# Substitutions in a minibinder against a bacterial restriction enzyme domain

The starting design is an 88-residue minibinder with no confidently modelled position on its target, a bacterial type I restriction enzyme R protein N-terminal domain-containing protein. All structures and binding effects here are computed, not measured.

Target: MNYSLESITEIISNSVSLLQIQQPMLFIQDNDISEETVSTTLHAFLSPNFPEYHLNCEYNRMTDENGNQISKRIHRNPNAKNPSLVLPDIIVHHQEDGRHNLLVIEIKMAWKNREKEEDYNKLIGYTSELRYKYGLYLELGEQGITEMTWFQNGKKI

Starting design: MRFPEGWTPEEKAEAEENMQEFNDFSLFLRGLREAGYDPVELGMSNKETGLLFLRFKEFMAERGIRNFSEEVDDERVKEFVEEFLASQ

The two are predicted to dock like this:
């Protein structure tokens, strides 16, 4: 299947809407549901929409037979000599060869968004250094999606 | 449908159910938009949209249609959505 930014936006928007309809407690600030739970649940809703790809959630990532994590690294600081380990909330990629890195998502709850610039910097690195075609900052609040900020080729778009 | 490795049979079954619900919901939203009843343009909350979707599923169930994205052509679903809205 060929995915455009428009079609991916629709998938994300419809999935979040459906998630909120089915599990509204996740979007209530006073319930204080962890971003971890929200990310894992959204991953499960998104997975069927990308049948040609593998979707990984930080909390479901694979390990090798020795228990070592399969992980990603980027230069979060352009002046840093060595790349830093990063753990994206959700990735959509072709696991077998890594050449078809489609989408990476960082998820933040609106009431916990104080450090969103760190997520922006990670998404810049993902779409430049790791060659993900699209990076998404997805912010969720009590009304649903409060921000969708897209990144491509290391730039906000 | 291809699933990530390491998923249990229970996780796979849940994902298939979610995909069916997603397909129905997405087709319903397109039908609403094409009928001039776009929830985004109307400022509808997800709760309001969800209640409308539930009522549409009941409308379709009364007609013997449970999984309408699989059972009915997309153009026919649009016609059902228009009929449903007229009945509200």
């Amino acid at each position: 299947m060929n995915y455009s930014l428009e079609s991916i936006t629709e998938i994300i928007s419809n999935s979040v809407s459906l998630l909120q309809i089915q599990q509204p407690m996740l979007f209530i600030q006073d319930n204080d549901i962890s971003e971890e739970t929200v990310s894992t649940t959204l991953h499960a809703f998104l997975s069927p929409n990308f049948p040609e790809y593998h979707l990984n959630c930080e909390y479901n990532r694979m390990t090798d037979e020795n228990g070592n994590q399969i992980s990603k690294r980027i230069h979060r600081n352009p002046n840093a000599k060595n790349p830093s380990l990063v753990l994206p909330d959700i990735i959509v990629h072709h696991q077998e060869d890594g050449r078809h890195n489609l989408l990476v998502i960082e998820i933040k709850m609106a009431w916990k968004n104080r450090e969103k610039e760190e997520d922006y910097n990670k998404l810049i690195g993902y779409t430049s250094e790791l060659r993900y075609k699209y990076g998404l900052y997805l912010e969720l609040g009590e009304q649903g999606i409060t921000e969708m900020t897209w990144f491509q080729n290391g730039k906000k778009i | 449908m291809r699933f990530p490795e390491g998923w249990t049979p229970e996780e796979k079954a849940e994902a298939e159910e979610n995909m069916q619900e997603f397909n129905d919901f997405s087709l319903f939203l397109r039908g609403l938009r094409e009928a001039g009843y776009d929830p985004v343009e109307l400022g509808m909350s997800n709760k309001e949209t969800g209640l409308l979707f539930l009522r549409f599923k009941e409308f379709m169930a009364e007609r013997g249609i449970r999984n309408f994205s699989e059972e009915v052509d997309d153009e026919r679903v649009k016609e059902f959505v228009e009929e449903f809205l007229a009945s509200q």

Each step alters the binder and is compared with the template, the best design so far. Only improvements are carried forward.

## Step 1

What do methionine, tyrosine and aspartate do in place of Phe22, Phe25 and Ser26, first-helix residues with no established contacts?

The variant is predicted to bind more weakly. It also lacks a reliable pose, leaving the cause unclear.

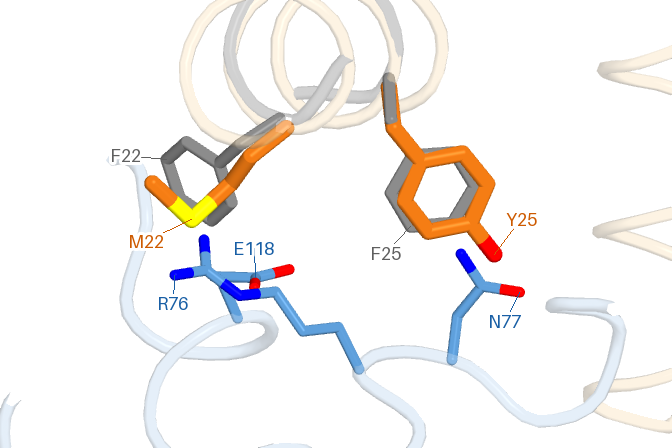
Met22, Tyr25 and Asp26 near target Arg76, Asn77 and Glu118, with the old binder overlaid (old side chains gray, new orange, target blue). These views use one predicted model apiece and draw its polar contacts as dashes; the text goes by what most predictions agree on, which may be fewer bonds.

## Step 2

With the template's contacts still unknown, how does alanine in place of Glu21 fare alongside leucine in place of Phe25?

The pair is expected to reduce affinity. No dependable placement emerges to explain why.

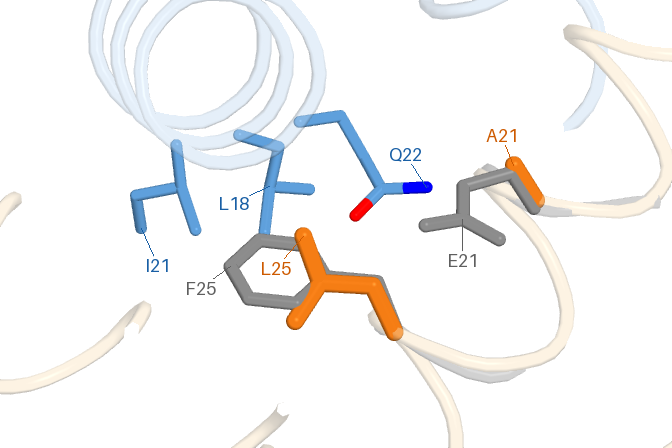
Ala21 and Leu25 near target Leu18, Ile21 and Gln22, with the old binder overlaid.

## Step 3

What follows from lysine in place of Met19 and Arg30, plus alanine in place of second-helix Glu62, none with known partners?

This design is predicted to bind far more tightly and becomes the template. It settles onto the target, where Lys19 rests on Pro48 and hydrogen-bonds to Asn49. Lys30 and Ala62 make no lasting contact, so Lys19 is the likeliest contributor, although this step cannot separate the three.

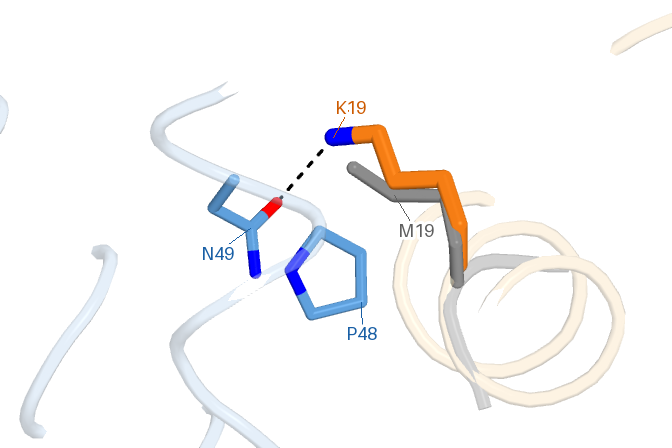
Lysine in place of Met19, beside target Pro48 and Asn49.

## Step 4

From a loop, Arg2 grips target Pro51 through His54 and His94 and forms a salt bridge with Glu96. Phe22 lies against target Ile11, Asn14, Ser15 and Asn49, and Phe25 against Asn14, Ser17, Leu18 and Ile21. What if glutamine, arginine and methionine replace them, respectively?

The combination is predicted to destabilize the complex greatly, and the pose becomes uncertain. Losing a charge pair and two aromatic rings could each contribute.

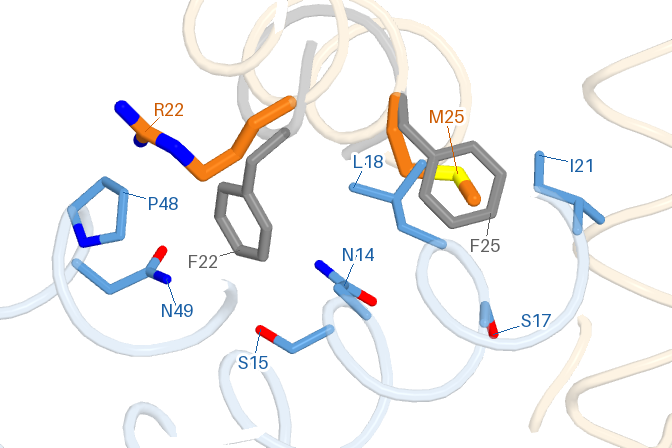
Arg22 and Met25 near target Asn14, Leu18, Ile21 and Asn49.

## Step 5

What about alanine alone in place of Phe22, whose ring covers target Ile11, Asn14, Ser15 and Asn49?

Predicted binding is far weaker, with no reliable pose. A methyl group probably leaves most of that surface uncovered.

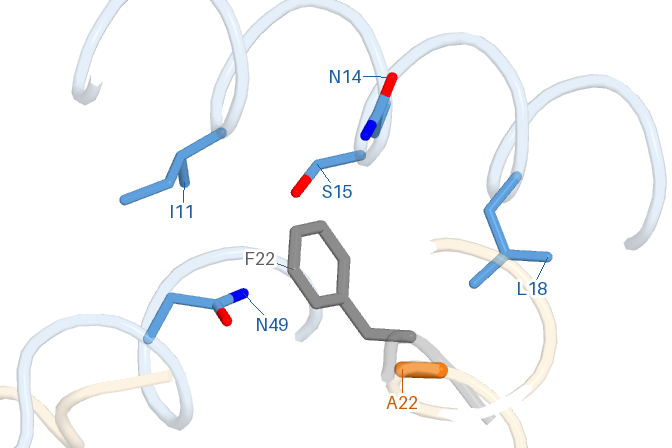
Ala22, overlaid on the earlier pose, near target Ile11, Asn14 and Asn49.

## Step 6

Lys19 meets target Pro48 and Asn49, Phe25 lies along the target helix bearing Leu18, and Ser26 hydrogen-bonds to its Asn14. How do asparagine, leucine and methionine fare in their respective places?

Together they are predicted to be harmful. The binder relocates: Asn19 grazes target Glu118 and Lys122, Met26 meets Gly125 and Glu129, and Leu25 has no steady partner. The three original residues may jointly hold the earlier pose.

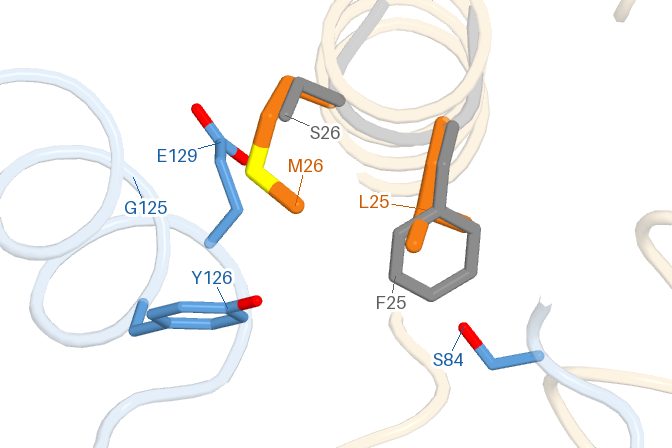
Leu25 and Met26 near target Gly125, Tyr126 and Glu129, with the old binder overlaid.

## Step 7

Arg2 pairs with target Glu96, Glu21 touches target Leu18, and second-helix Asn46 hydrogen-bonds to target Ser17 and Gln20. What happens with lysine, arginine and alanine there, respectively?

The set is expected to reduce affinity. On the target, Lys2 only brushes Pro51, Arg21 skims Leu18 and Gln22, and Ala46 simply leans on Gln20. Lost polar contacts are a plausible cause, since lysine keeps arginine's charge but not its salt bridge.

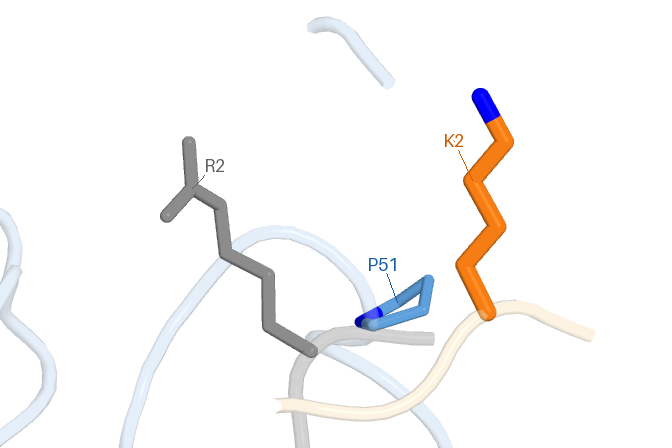
Lysine in place of Arg2 near target Pro51, with the old binder overlaid.

## Step 8

How does leucine do in place of Phe22, against target Ile11, Asn14, Ser15 and Asn49?

It is predicted to bind more weakly, though the loss is smaller than with alanine. Leu22 reaches only target Asn14 and Leu18, suggesting that it replaces just part of the ring's broad surface.

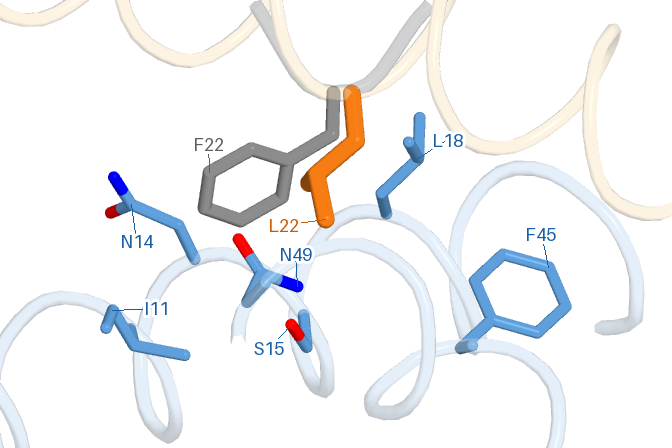
Leu22 near target Ile11, Asn14, Leu18 and Asn49.

## Step 9

Arg2 pairs with target Glu96, Glu21 touches target Leu18, and Phe22 spans target Ile11 and Asn49. What do glutamine, lysine and methionine do in their respective places?

The three are expected to reduce affinity sharply, and no trustworthy pose remains. Removing both the salt bridge and the ring may be responsible, but their shares are unknown.

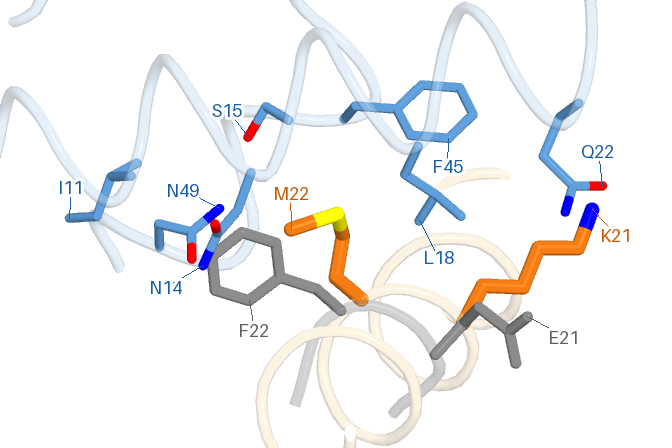
Lys21 and Met22 near target Asn14, Leu18, Gln22 and Asn49.

## Step 10

First-helix Ala15 just grazes target Pro48. What does isoleucine do in its place?

The substitution is predicted to be harmful. Ile15 still only grazes the proline, so the contacts offer no explanation, though β-branched residues generally suit helices less well than alanine.

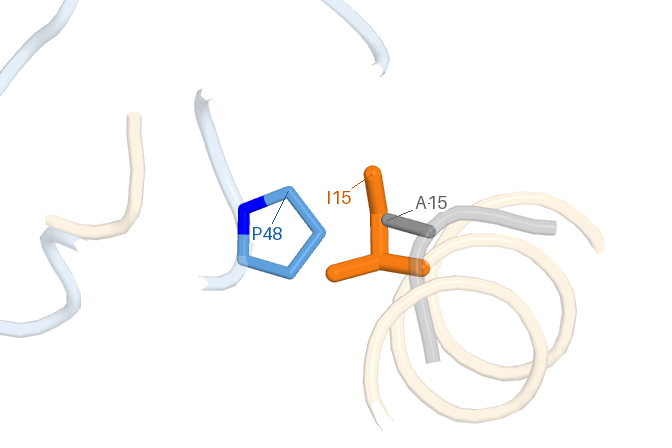
Ile15 beside target Pro48.

## Step 11

Glu34, in the first helix, has no steady target partner. What does alanine do in its place?

It is predicted to stabilize the complex greatly and joins the template. Ala34 has no steady partner either, but binder Ser45 now meets target Gln143, Asn46 trades target Gln20 for hydrogen bonds to Ser13, and Phe25 leaves target Ile21. The benefit seems indirect, perhaps through helix stability or the loss of a negative charge.

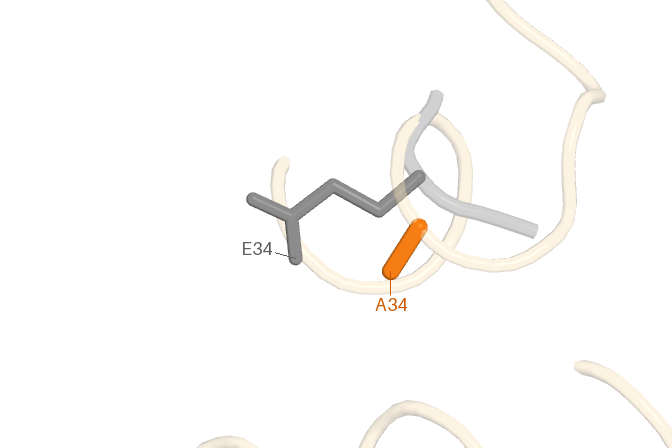
Alanine in place of Glu34, with no target residue close enough to draw.

## Step 12

Glu21 now touches target Leu18 and hydrogen-bonds to Gln22. What follows from proline in its place?

The variant is predicted to bind far more weakly and loses its defined pose. Proline lacks a backbone amide hydrogen and probably distorts the first helix just beside Phe22.

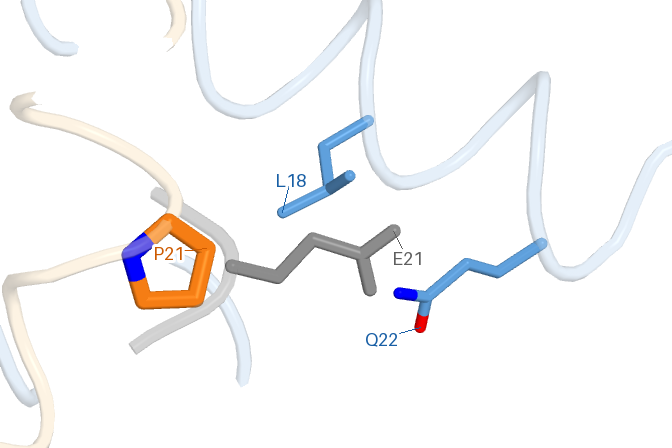
Pro21 near target Leu18 and Gln22.

## Step 13

Second-helix Phe53 presses on target Leu18. How does leucine fare in its place?

A large drop in affinity is expected. Leu53 makes no steady contact, and binder Glu21 and Phe22 also lose target Leu18, while Phe25 and Asn46 regain target Ile21 and Gln20, respectively. The ring may organize the packing around Leu18.

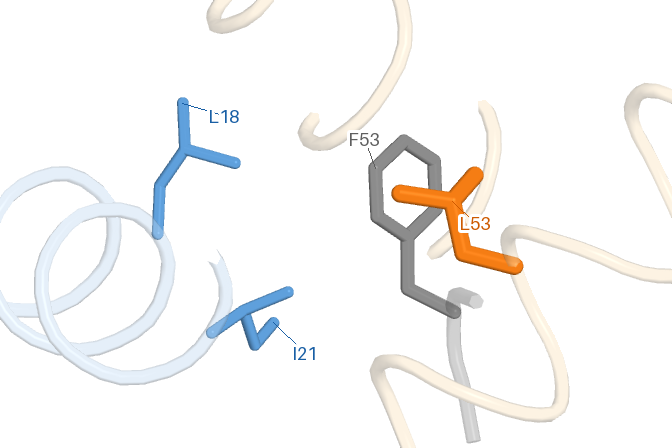
Leu53 near target Leu18 and Ile21.

## Step 14

Loop residue Phe3 has no steady target contact, while second-helix Leu51 sits against target Ile21. What about glutamine in place of Phe3 and tryptophan in place of Leu51?

The pair is predicted to destabilize the complex severely, leaving no reliable pose. Tryptophan may crowd the interface, or Phe3 may support the binder's own fold.

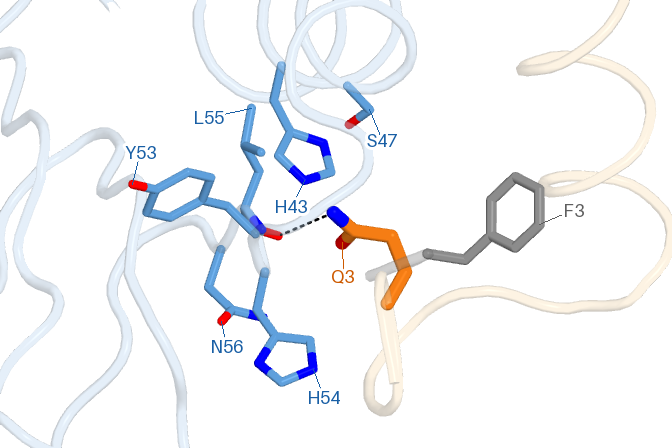
Gln3 near target His43, Tyr53 and His54.

## Step 15

Lys19 rests on target Pro48 and hydrogen-bonds to Asn49. What happens with the original methionine in its place?

This reversal is predicted to be very harmful. Met19 keeps the proline contact but not the hydrogen bond, suggesting that lysine's charged, polar tip matters and supporting its role in step 3.

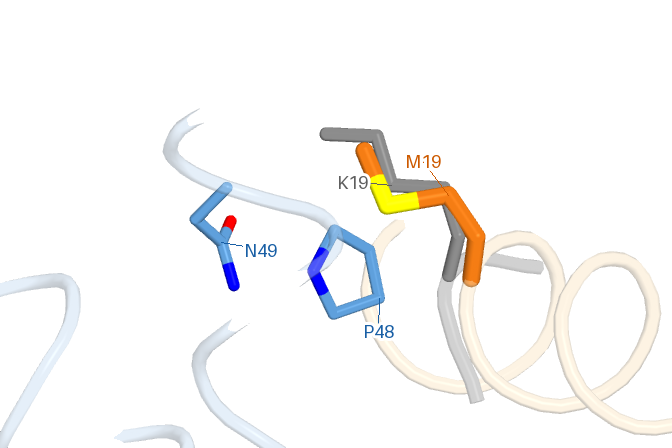
Met19 beside target Pro48 and Asn49.

## Step 16

Phe22 now contacts target Ile11, Asn14, Leu18 and Asn49. What does valine do in its place?

Valine is expected to reduce affinity greatly, and the placement becomes uncertain. Like alanine, it is probably too short to span this patch.

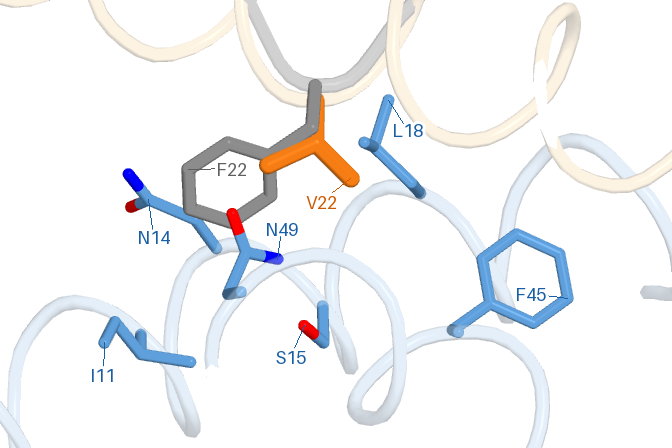
Val22, overlaid on the earlier pose, near target Ile11, Asn14, Leu18 and Asn49.

## Step 17

First-helix Glu11 has no steady partner, while Glu21 meets target Leu18 and hydrogen-bonds to Gln22. What about glutamine in place of Glu11 and methionine in place of Glu21?

The design is predicted to bind more tightly, and both substitutions are kept. Met21 lies against target Leu18 and Gln22, Gln11 stays unengaged, and binder Asn18 gains a hydrogen bond to the backbone of target Ala44. Methionine plausibly suits the nonpolar leucine better, but neither substitution is tested alone.

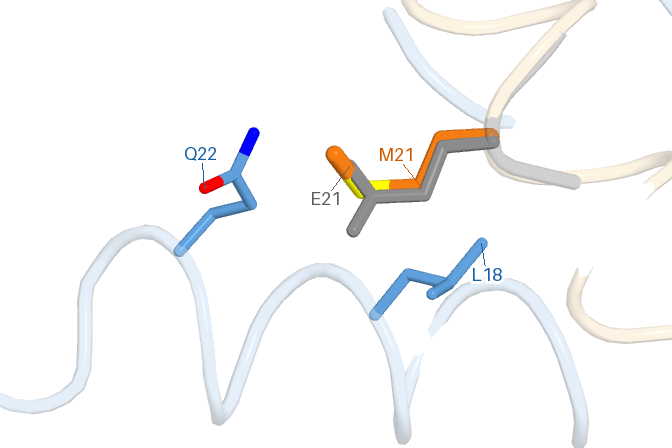
Met21 beside target Leu18 and Gln22.

## The best design and what the target wants

The best design comes from step 17 and carries Gln11, Lys19, Met21, Lys30, Ala34 and Ala62. It has a confidently modelled interface and is predicted to bind far more tightly than the start.

Final design: MRFPEGWTPEQKAEAEENKQMFNDFSLFLKGLRAAGYDPVELGMSNKETGLLFLRFKEFMAARGIRNFSEEVDDERVKEFVEEFLASQ

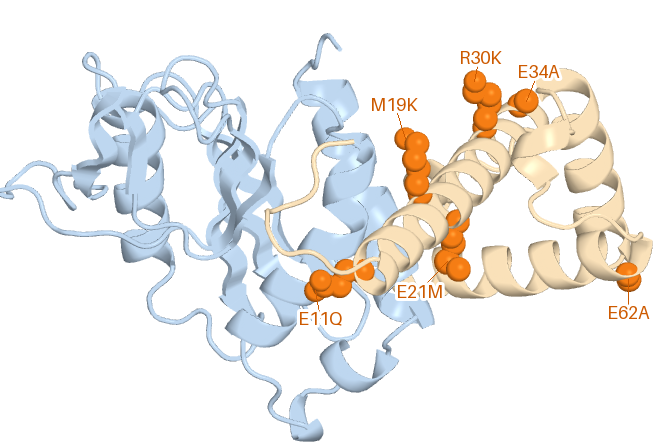
The final complex, with the target pale blue, the binder pale orange and side chains differing from the start as orange spheres.

The predictions favor nonpolar cover for the target helix running from Ile11 to Gln22. Single substitutions support phenylalanine at binder positions 22 and 53. Phe25 and Met21 join them around target Leu18, though their individual value is less certain.

Polar residues are favored around this patch. Lysine outperforms methionine at binder position 19, beside target Pro48, although its hydrogen bond to Asn49 is not evident in the final model. Arg2 pairs with target Glu96, Ser26 bonds to target Asn14, and Asn46 bonds to target Ser13 and Ser17, but these three are only ever changed alongside others. Away from the contacts, alanine is preferred to glutamate at binder position 34.

The predictions argue against smaller aliphatic side chains at binder positions 22 and 53, proline at 21, isoleucine at 15, and glutamine at 3 combined with tryptophan at 51.